# Nanobody mutations against Staphylococcus aureus SigS

The target is the RNA polymerase sigma factor SigS from Staphylococcus aureus.

Target sequence: MKFNDVYNKHHKIIHHLLKKYNISYNYDEYYQLLLIKMWQLSQIYKPSSKQSLSSFLFTRLNFYLIDLFRQQNQLKDVILCENNSPTLTEQPTYFNEHDLRLQDIFKLLNQRERLWLKLYLEGYKQFEIAEIMSLSLSTIKLIKMSVKRKCQHNFN

Starting nanobody, numbered sequentially: QLQLVESGGGLVQAGGSMRLSCAASGTIRYYAMGWHRQAPGKQRELVAKIVGDDILYDDSVKGRFTISRDNTKNTVYLQMNSLKVEDTAVYYCAALRIRSGRSQYWGQGTQVTVSS

Here is the predicted structure of the unmutated complex.
């Protein structure tokens, strides 16, 4: 398959996933990462599969984006994404339990916690988040602890 | 570089309303936009901040003030309702570039005076 053919038919999947996870502040960087991954996935797709190319791309790009969150800013400090990552399995489901938990935790957060988490997932350092939010680093640490507690109580 | 021009300040009676505007010389899409205020003898403090679709308010103004923006006009607004004498301050518009570092820009400030 040629890259342009894959792009023209499927690039909207990337926009959809970035909107799904509220990616706002590093959009172009994540878009480029997902675009590269989409091309790589299109090269390994087997047309004899029961799964369509669109469904294959959506599922695998979704897992890849979650893995990027886990790798950036050491998501292990926020246990909300932990328990059953399917990132190494060859047979992912169309709905990721990980996705549902992250969306659910956003609903439990206040305005400060939600903005903090969005910036954190997009790779901003704590001092950068403090500057963007116009809050002290001490306040940022308290917000991080509050998010961690809410995640632990509701999804562990 | 981004230039910010504030307008809308003045004298208002307690309980009244006022709307501040901040016109930017360029796109505000990649900026954390905010309103700060400085009362006489006090340090400048955050009033409200808008980052993308996310909004933060200081507790002292929550429920009374509303920050909004119009990306097509590159303008940020602060609607101030139920004004109190303690809201008297110089109000500053601020922009912080989110992506690529630490460029921060300030407007000239506009005086808001709330009389009892």
């Amino acid at each position: 398959m040629k890259f342009n053919d894959v792009y023209n038919k499927h690039h909207k999947i990337i926009h959809h996933l970035l909107k799904k996870y509220n990616i706002s502040y590093n959009y172009d960087e994540y878009y480029q990462l997902l675009l590269i991954k989409m091309w790589q996935l299109s090269q390994i797709y087997k047309p004899s599969s029961k799964q369509s190319l669109s469904s294959f791309l959506f599922t695998r790009l979704n897992f890849y984006l979650i893995d990027l969150f886990r790798q950036q800013n050491q998501l292990k400090d926020v246990i909300l994404c932990e328990n059953n990552s399917p990132t190494l399995t060859e047979q992912p489901t169309y709905f990721n339990e990980h996705d549902l938990r992250l969306q659910d935790i956003f609903k439990l957060l206040n305005q400060r916690e939600r903005l903090w988490l969005k910036l954190y997932l997009e790779g901003y350092k704590q001092f950068e988040i403090a500057e963007i939010m116009s809050l002290s680093l001490s306040t940022i640490k308290l917000i991080k602890m509050s998010v961690k507690r809410k995640c632990q109580h509701n999804f562990n | 570089q981004l230039q910010l021009v504030e307008s809308g300040g003045g004298l208002v009676q307690a309980g009244g309303s006022m709307r501040l505007s901040c016109a930017a010389s360029g796109t505000i899409r990649y900026y954390a936009m905010g309103w700060h205020r400085q009362a006489p003898g006090k340090q400048r403090e955050l009033v409200a901040k808008i980052v993308g679709d996310d909004i933060l308010y200081d507790d002292s103004v929550k429920g009374r003030f509303t920050i909004s923006r119009d990306n097509t006009k590159n303008t940020v607004y602060l609607q101030m309702n139920s004004l109190k004498v303690e809201d008297t301050a110089v109000y500053y518009c601020a922009a912080l570039r989110i992506r690529s570092g630490r460029s921060q820009y300030w407007g000239q400030g506009t005086q808001v005076t709330v009389s009892s």

All structures here are computed, so every effect on binding is a prediction, not a measurement.

## I55T, I98L, S100N, R102G

With I55T in CDR2 and I98L, S100N and R102G in CDR3, the design ranks lower than the starting nanobody, which remains the parent. Leu98 keeps isoleucine's packing against target Tyr25 and Tyr124, adding contact with Ile132 and a backbone hydrogen bond to Tyr124. The other mutated positions hardly engage SigS before or after. Elsewhere, binder Leu46 leaves target Ser134 and binder Val51 loses its backbone hydrogen bond to target Tyr25, which may outweigh new CDR1 contacts with target Asp28.

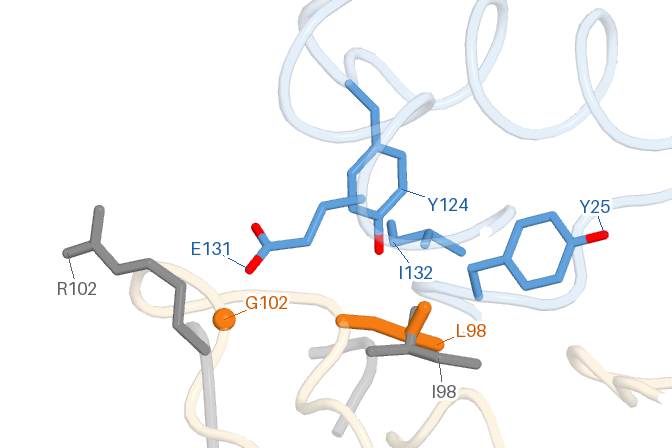
I98L and R102G, with old side chains in gray, new ones in orange, and target Tyr25, Tyr124, Glu131 and Ile132 in blue. Only one of the repeated predictions is pictured each time, with dashes for its possible hydrogen bonds; the description keeps to bonds found in a majority of the models.

## V51W, G52T, D54W, L96V

Combining V51W, G52T and D54W in CDR2 with L96V in CDR3 makes predicted affinity fall sharply. In the parent, Val51 lies against target Tyr25, Leu115 and Ile132, while binder Asp54 forms a salt bridge with target Lys118. The mutant cannot be placed reliably on SigS. The bulky tryptophans plausibly crowd this patch, and one removes a matching charge.

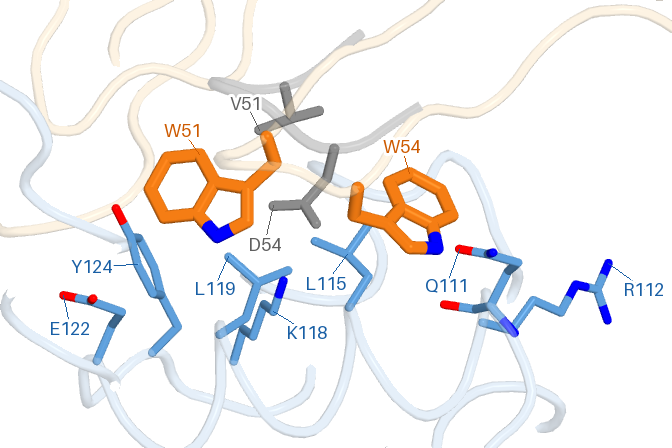
D54W and V51W with target residues including Leu115, Lys118, Leu119 and Tyr124.

## Y30F, G52D, I55T, I98V

Y30F in CDR1, G52D and I55T in CDR2, and I98V in CDR3 leave predicted affinity about level and are not kept. Asp52 gains packing against target Ser24, and Thr55 a backbone hydrogen bond to target Gln111, while Phe30 stays marginal. The smaller Val98 trades target Tyr25 for Ile132, and binder Lys49 loses target Met133. The gains and losses appear to cancel.

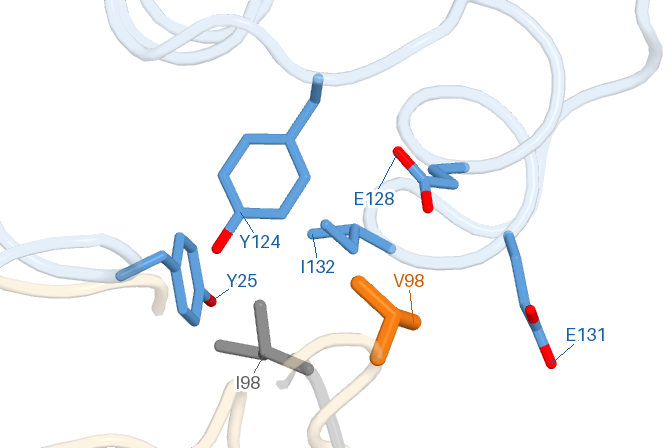
I98V with target Tyr25, Tyr124, Glu128, Glu131 and Ile132.

## R29I, Y30N, S100N, G101V

The design carrying R29I and Y30N in CDR1 and S100N and G101V in CDR3 ranks slightly higher and becomes the parent. Where glycine had no stable contact, Val101 rests against target Glu128, Glu131 and Ile132. The other new residues form no lasting contacts, and binder Lys49 slips off target Met133. Valine's added surface is the visible gain, but no single mutation can be credited.

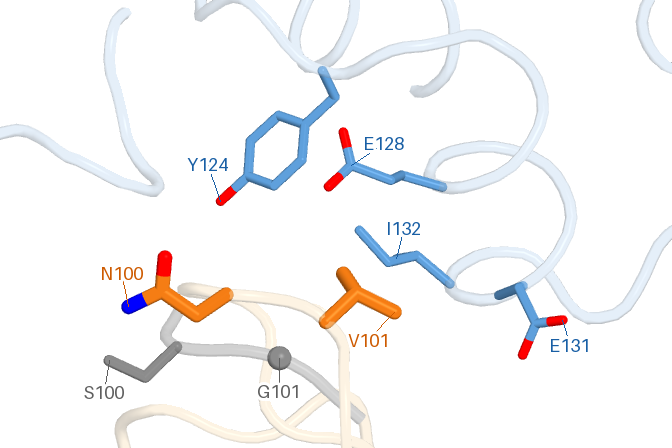
G101V and S100N with target Tyr124, Glu128, Glu131 and Ile132.

## A32V, D54W, L56S, V101D

A32V in CDR1, D54W and L56S in CDR2, and V101D in CDR3 give a far poorer predicted binder, with no dependable binding geometry. The parent's Leu56 sits against target Gln111, Arg112, Leu115 and Met133, a patch that small, polar serine probably cannot cover. Trp54 again removes the charge that pairs with target Lys118, and Asp101 may be repelled by target Glu128 and Glu131.

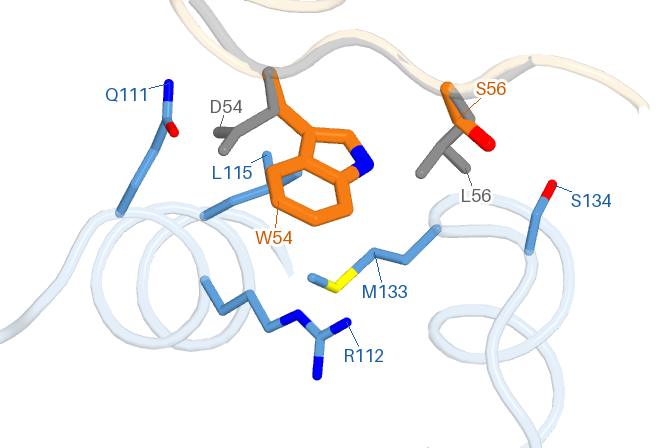
D54W and L56S, with the parent overlaid on the new pose, beside target Gln111, Arg112, Leu115, Met133 and Ser134.

## D54E, L96K, I98W, R99W

Together, D54E in CDR2 and L96K, I98W and R99W in CDR3 are expected to hurt greatly. The modeled complex is too uncertain to read, so only the parent offers clues. Lys96 puts a charge where leucine met target Glu131 and Ile132, and Trp98 adds bulk by target Tyr25 and Tyr124. Trp99 cannot keep arginine's salt bridge to target Asp28. The milder lengthening at position 54 cannot be judged separately.

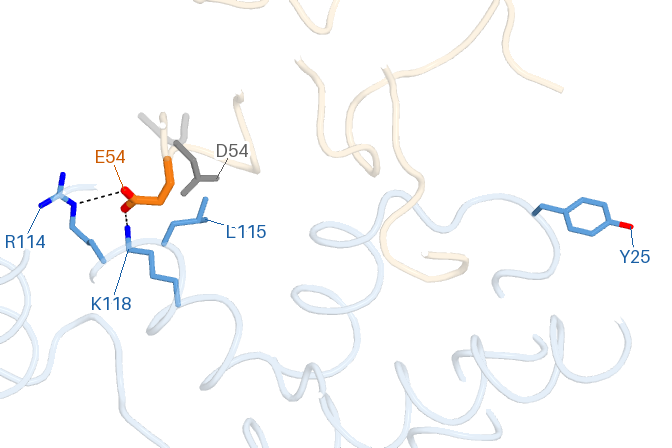
D54E with target Tyr25, Arg114, Leu115 and Lys118.

## A32V, K49W, I55Y, L56D

With A32V in CDR1 and K49W, I55Y and L56D in CDR2, the nanobody is predicted to bind much more weakly, and no trustworthy pose emerges. The parent's Lys49 hydrogen-bonds to target Ser134 and the backbone of Ile132, an arrangement that a rigid tryptophan is unlikely to reproduce. Asp56 would also bring a charge against nonpolar target Leu115 and Met133.

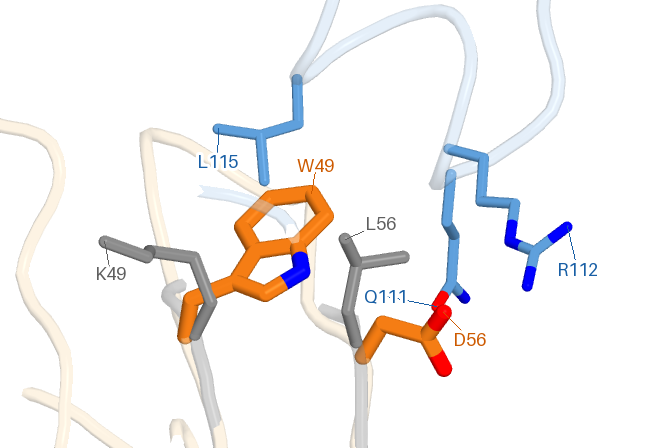
L56D and K49W, with the parent overlaid on the new pose, beside target Gln111, Arg112 and Leu115.

## V101R

V101R alone, in CDR3, ranks about even with the parent and is not adopted. Arginine gives up valine's packing against target Glu128, Glu131 and Ile132 and finds no stable partner, despite those acidic side chains. Binder Lys49 meanwhile gains packing against target Met133 and Ser134. Valine's contacts therefore seem dispensable.

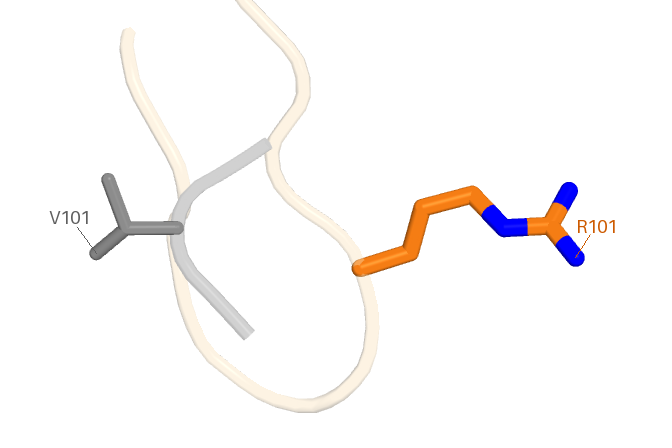
V101R, with the parent overlaid on the new pose and no target residue near enough to draw.

## V101G

Predicted affinity rises when V101G restores the original CDR3 glycine, and this design becomes the parent. Valine's packing disappears, as do CDR2 hydrogen bonds to target Tyr25. In exchange, binder Arg97 forms a salt bridge with target Glu29, Ile98 reaches target Glu128, and Lys49 regains target Met133. Glycine's flexibility may let the loop settle better. This suggests that the earlier slight gain came from among R29I, Y30N and S100N.

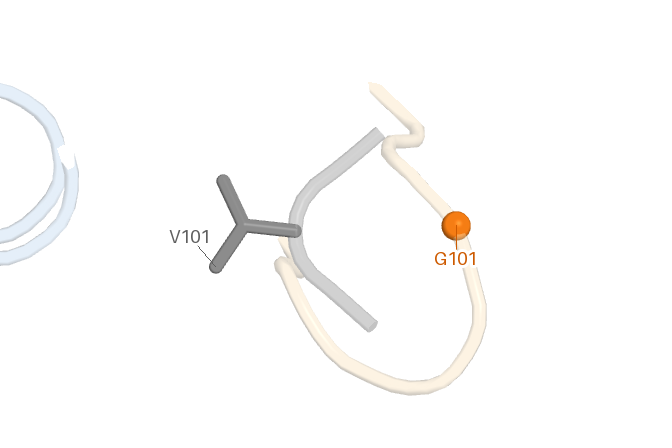
V101G, with the parent overlaid on the new pose and no target residue in drawing range.

## S103Q

The CDR3 mutation S103Q yields a poorer predicted binder and is dropped. Neither serine nor glutamine holds a contact with SigS, so any cause is probably indirect. Binder Arg97 loses its salt bridge to target Glu29 and Ile98 leaves target Glu128 and Glu131, although the hydrogen bonds to target Tyr25 return.

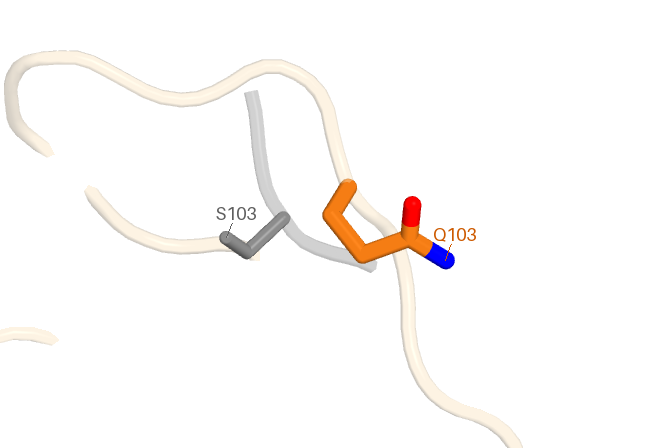
S103Q, with the parent overlaid on the new pose and no target residue close enough to show.

## L96I

L96I in CDR3 makes little difference to predicted affinity, so the parent stays. Isoleucine lies against target Glu131 and Ile132 just as leucine does. This spot appears to accept either branching pattern in a nonpolar side chain of this size.

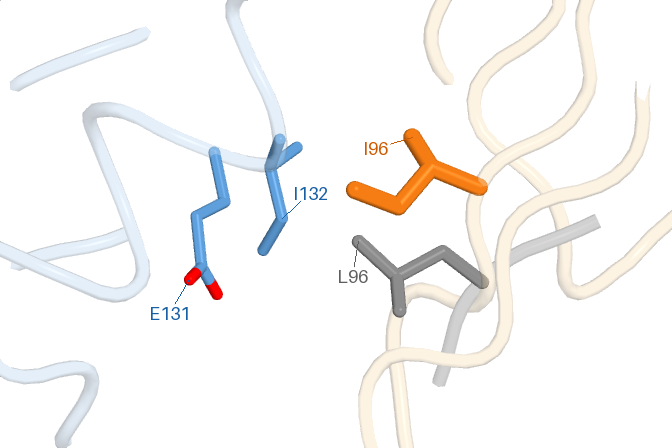
L96I with target Glu131 and Ile132.

## I29S, I55T, L96I, I98L

A design with I29S in CDR1, I55T in CDR2, and L96I and I98L in CDR3 roughly ties with the parent and is set aside. Positions 29 and 55 remain peripheral. Ile96 and Leu98 both hold target Ile132 but lose Glu131, and Leu98 retains the backbone hydrogen bond to target Tyr124. The narrower packing may be offset by new hydrogen bonds from binder Asp54 and Arg99.

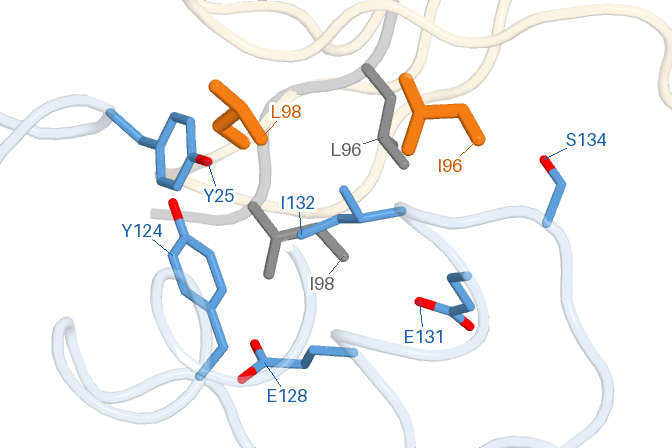
I98L and L96I with target residues including Tyr124, Glu131 and Ile132.

## A32K, K49V, L56T, R99N

Predicted affinity falls steeply with A32K in CDR1, K49V and L56T in CDR2, and R99N in CDR3. The mutant has no reliable placement, and several losses could contribute. Valine lacks the amine that lets binder Lys49 donate hydrogen bonds, Thr56 offers less nonpolar surface to target Leu115 and Met133, and neutral Asn99 cannot keep the salt bridge to target Glu29.

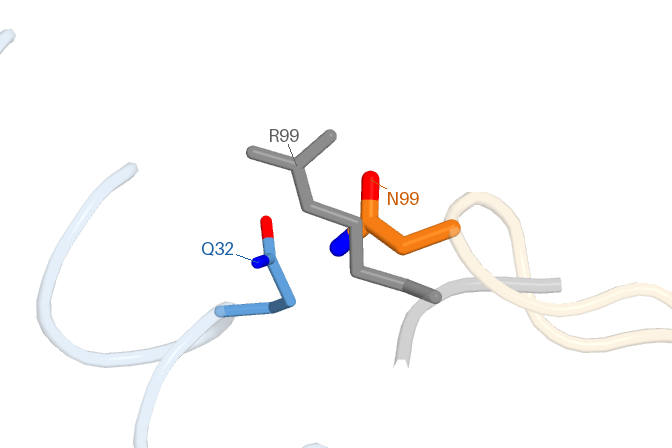
R99N, with the parent overlaid on the new pose, beside target Gln32.

## I55P, L96I, I98L, G101V

I55P in CDR2, joined by L96I, I98L and G101V in CDR3, is expected to help slightly, and all four pass into the new parent. Where isoleucine only grazed target Gln111, Pro55 makes a backbone hydrogen bond, perhaps because its ring restrains the loop. Ile96 loosens its contacts, Leu98 lies against target Tyr25 and Ile132, and Val101 again covers target Glu128, Glu131 and Ile132. Binder Gln104 adds a hydrogen bond to target Glu131. Since glycine outranked valine in the direct comparison, the gain can only be assigned to the combination.

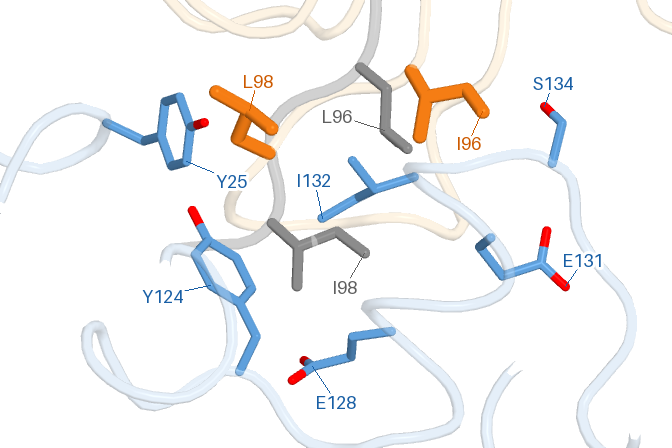
I98L and L96I with target residues including Tyr25, Tyr124, Ile132 and Ser134.

## D53E

The ranking is essentially unchanged by D53E in CDR2, which is not retained. Neither acidic side chain engages SigS steadily, which may be why the extra length matters little, even though binder Pro55 and Leu56 lose their contacts with target Gln111.

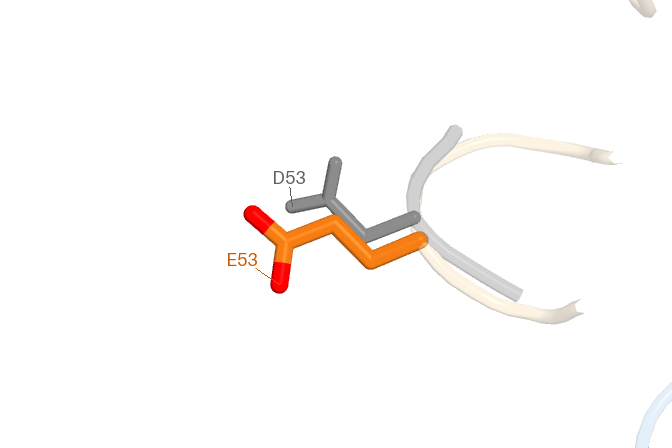
D53E, with no target residue near enough to draw.

## R97N

With R97N in CDR3, the design is predicted to bind more tightly and becomes the parent. Arg97 had already lost its salt bridge, and asparagine has no stable target contact either. The gains lie elsewhere: binder Asn30 meets target Tyr21 and Asn22, and Ile96 settles against target Ile132, while binder Val51 leaves target Tyr25. A shorter, neutral residue may allow CDR1 and CDR3 to seat differently.

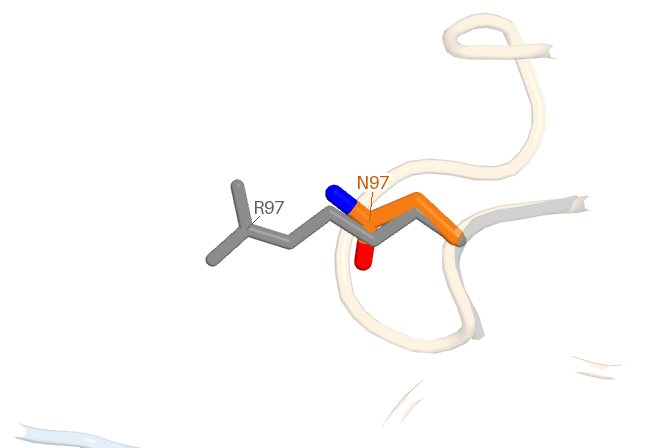
R97N, with the parent overlaid on the new pose and no target residue in drawing range.

## I29S, N30F, P55T, R102G

I29S and N30F in CDR1, P55T in CDR2 and R102G in CDR3 together rank lower, and the parent stands. Each removes an interaction. Ser29 loses isoleucine's packing against target Lys20, while Phe30 stays against target Tyr21 and Asn22 but lacks asparagine's hydrogen bond. Thr55 loses the backbone hydrogen bond to target Gln111, and Gly102 the salt bridge to target Asp77. Any of these could contribute.

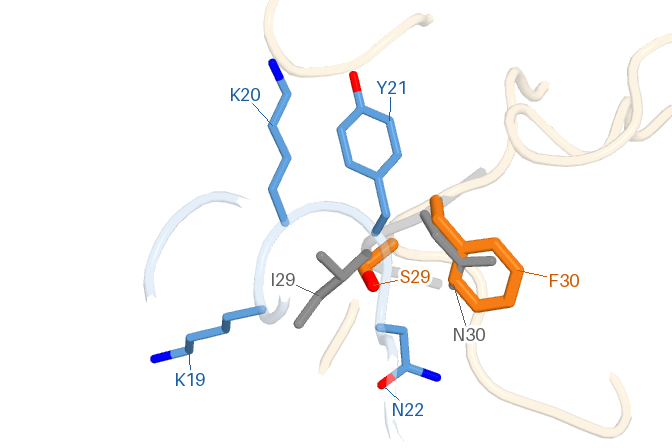
N30F and I29S with target Lys19, Lys20, Tyr21 and Asn22.

## R29I, Y30N, I55P, L96I, R97N, I98L, S100N, G101V

The best design overall is the parent established by R97N, which differs from the start by these mutations. It ranks far higher than the starting nanobody, and its interface is modeled with confidence.

Final sequence: QLQLVESGGGLVQAGGSMRLSCAASGTIINYAMGWHRQAPGKQRELVAKIVGDDPLYDDSVKGRFTISRDNTKNTVYLQMNSLKVEDTAVYYCAAINLRNVRSQYWGQGTQVTVSS

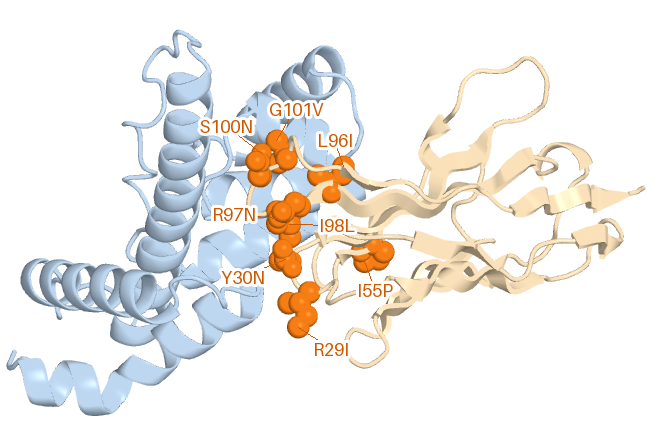
The whole final complex, with SigS in pale blue, the nanobody in pale orange, and side chains that differ from the start as orange spheres.

## What the predictions favor against SigS

The predictions favor keeping the binder's CDR2 core: Lys49 to hydrogen-bond with target Ile132 and Ser134, a compact nonpolar Val51 against target Leu115 and Ile132, an acidic Asp54 opposite target Lys118, and a hydrophobic Leu56 along target Gln111, Arg112 and Leu115.

In CDR3, they favor medium aliphatic side chains at positions 96 and 98 around target Ile132, and asparagine over arginine at 97. In the best model, binder Arg99 reaches target Tyr21, Asn22, Phe69 and Asn73, Arg102 pairs with target Asp77, and the polar Asn30 of CDR1 hydrogen-bonds to target Asn22. Extra packing at binder position 101 is not in itself a predicted gain, while positions without stable contacts, such as 97 and 103, can still matter.

The combinations to avoid put tryptophan into the binder's core, shrink or charge Leu56, or replace Lys49 or Arg99. These changes appear only in groups, so their individual costs are unknown, but every design containing them is predicted to bind far more weakly.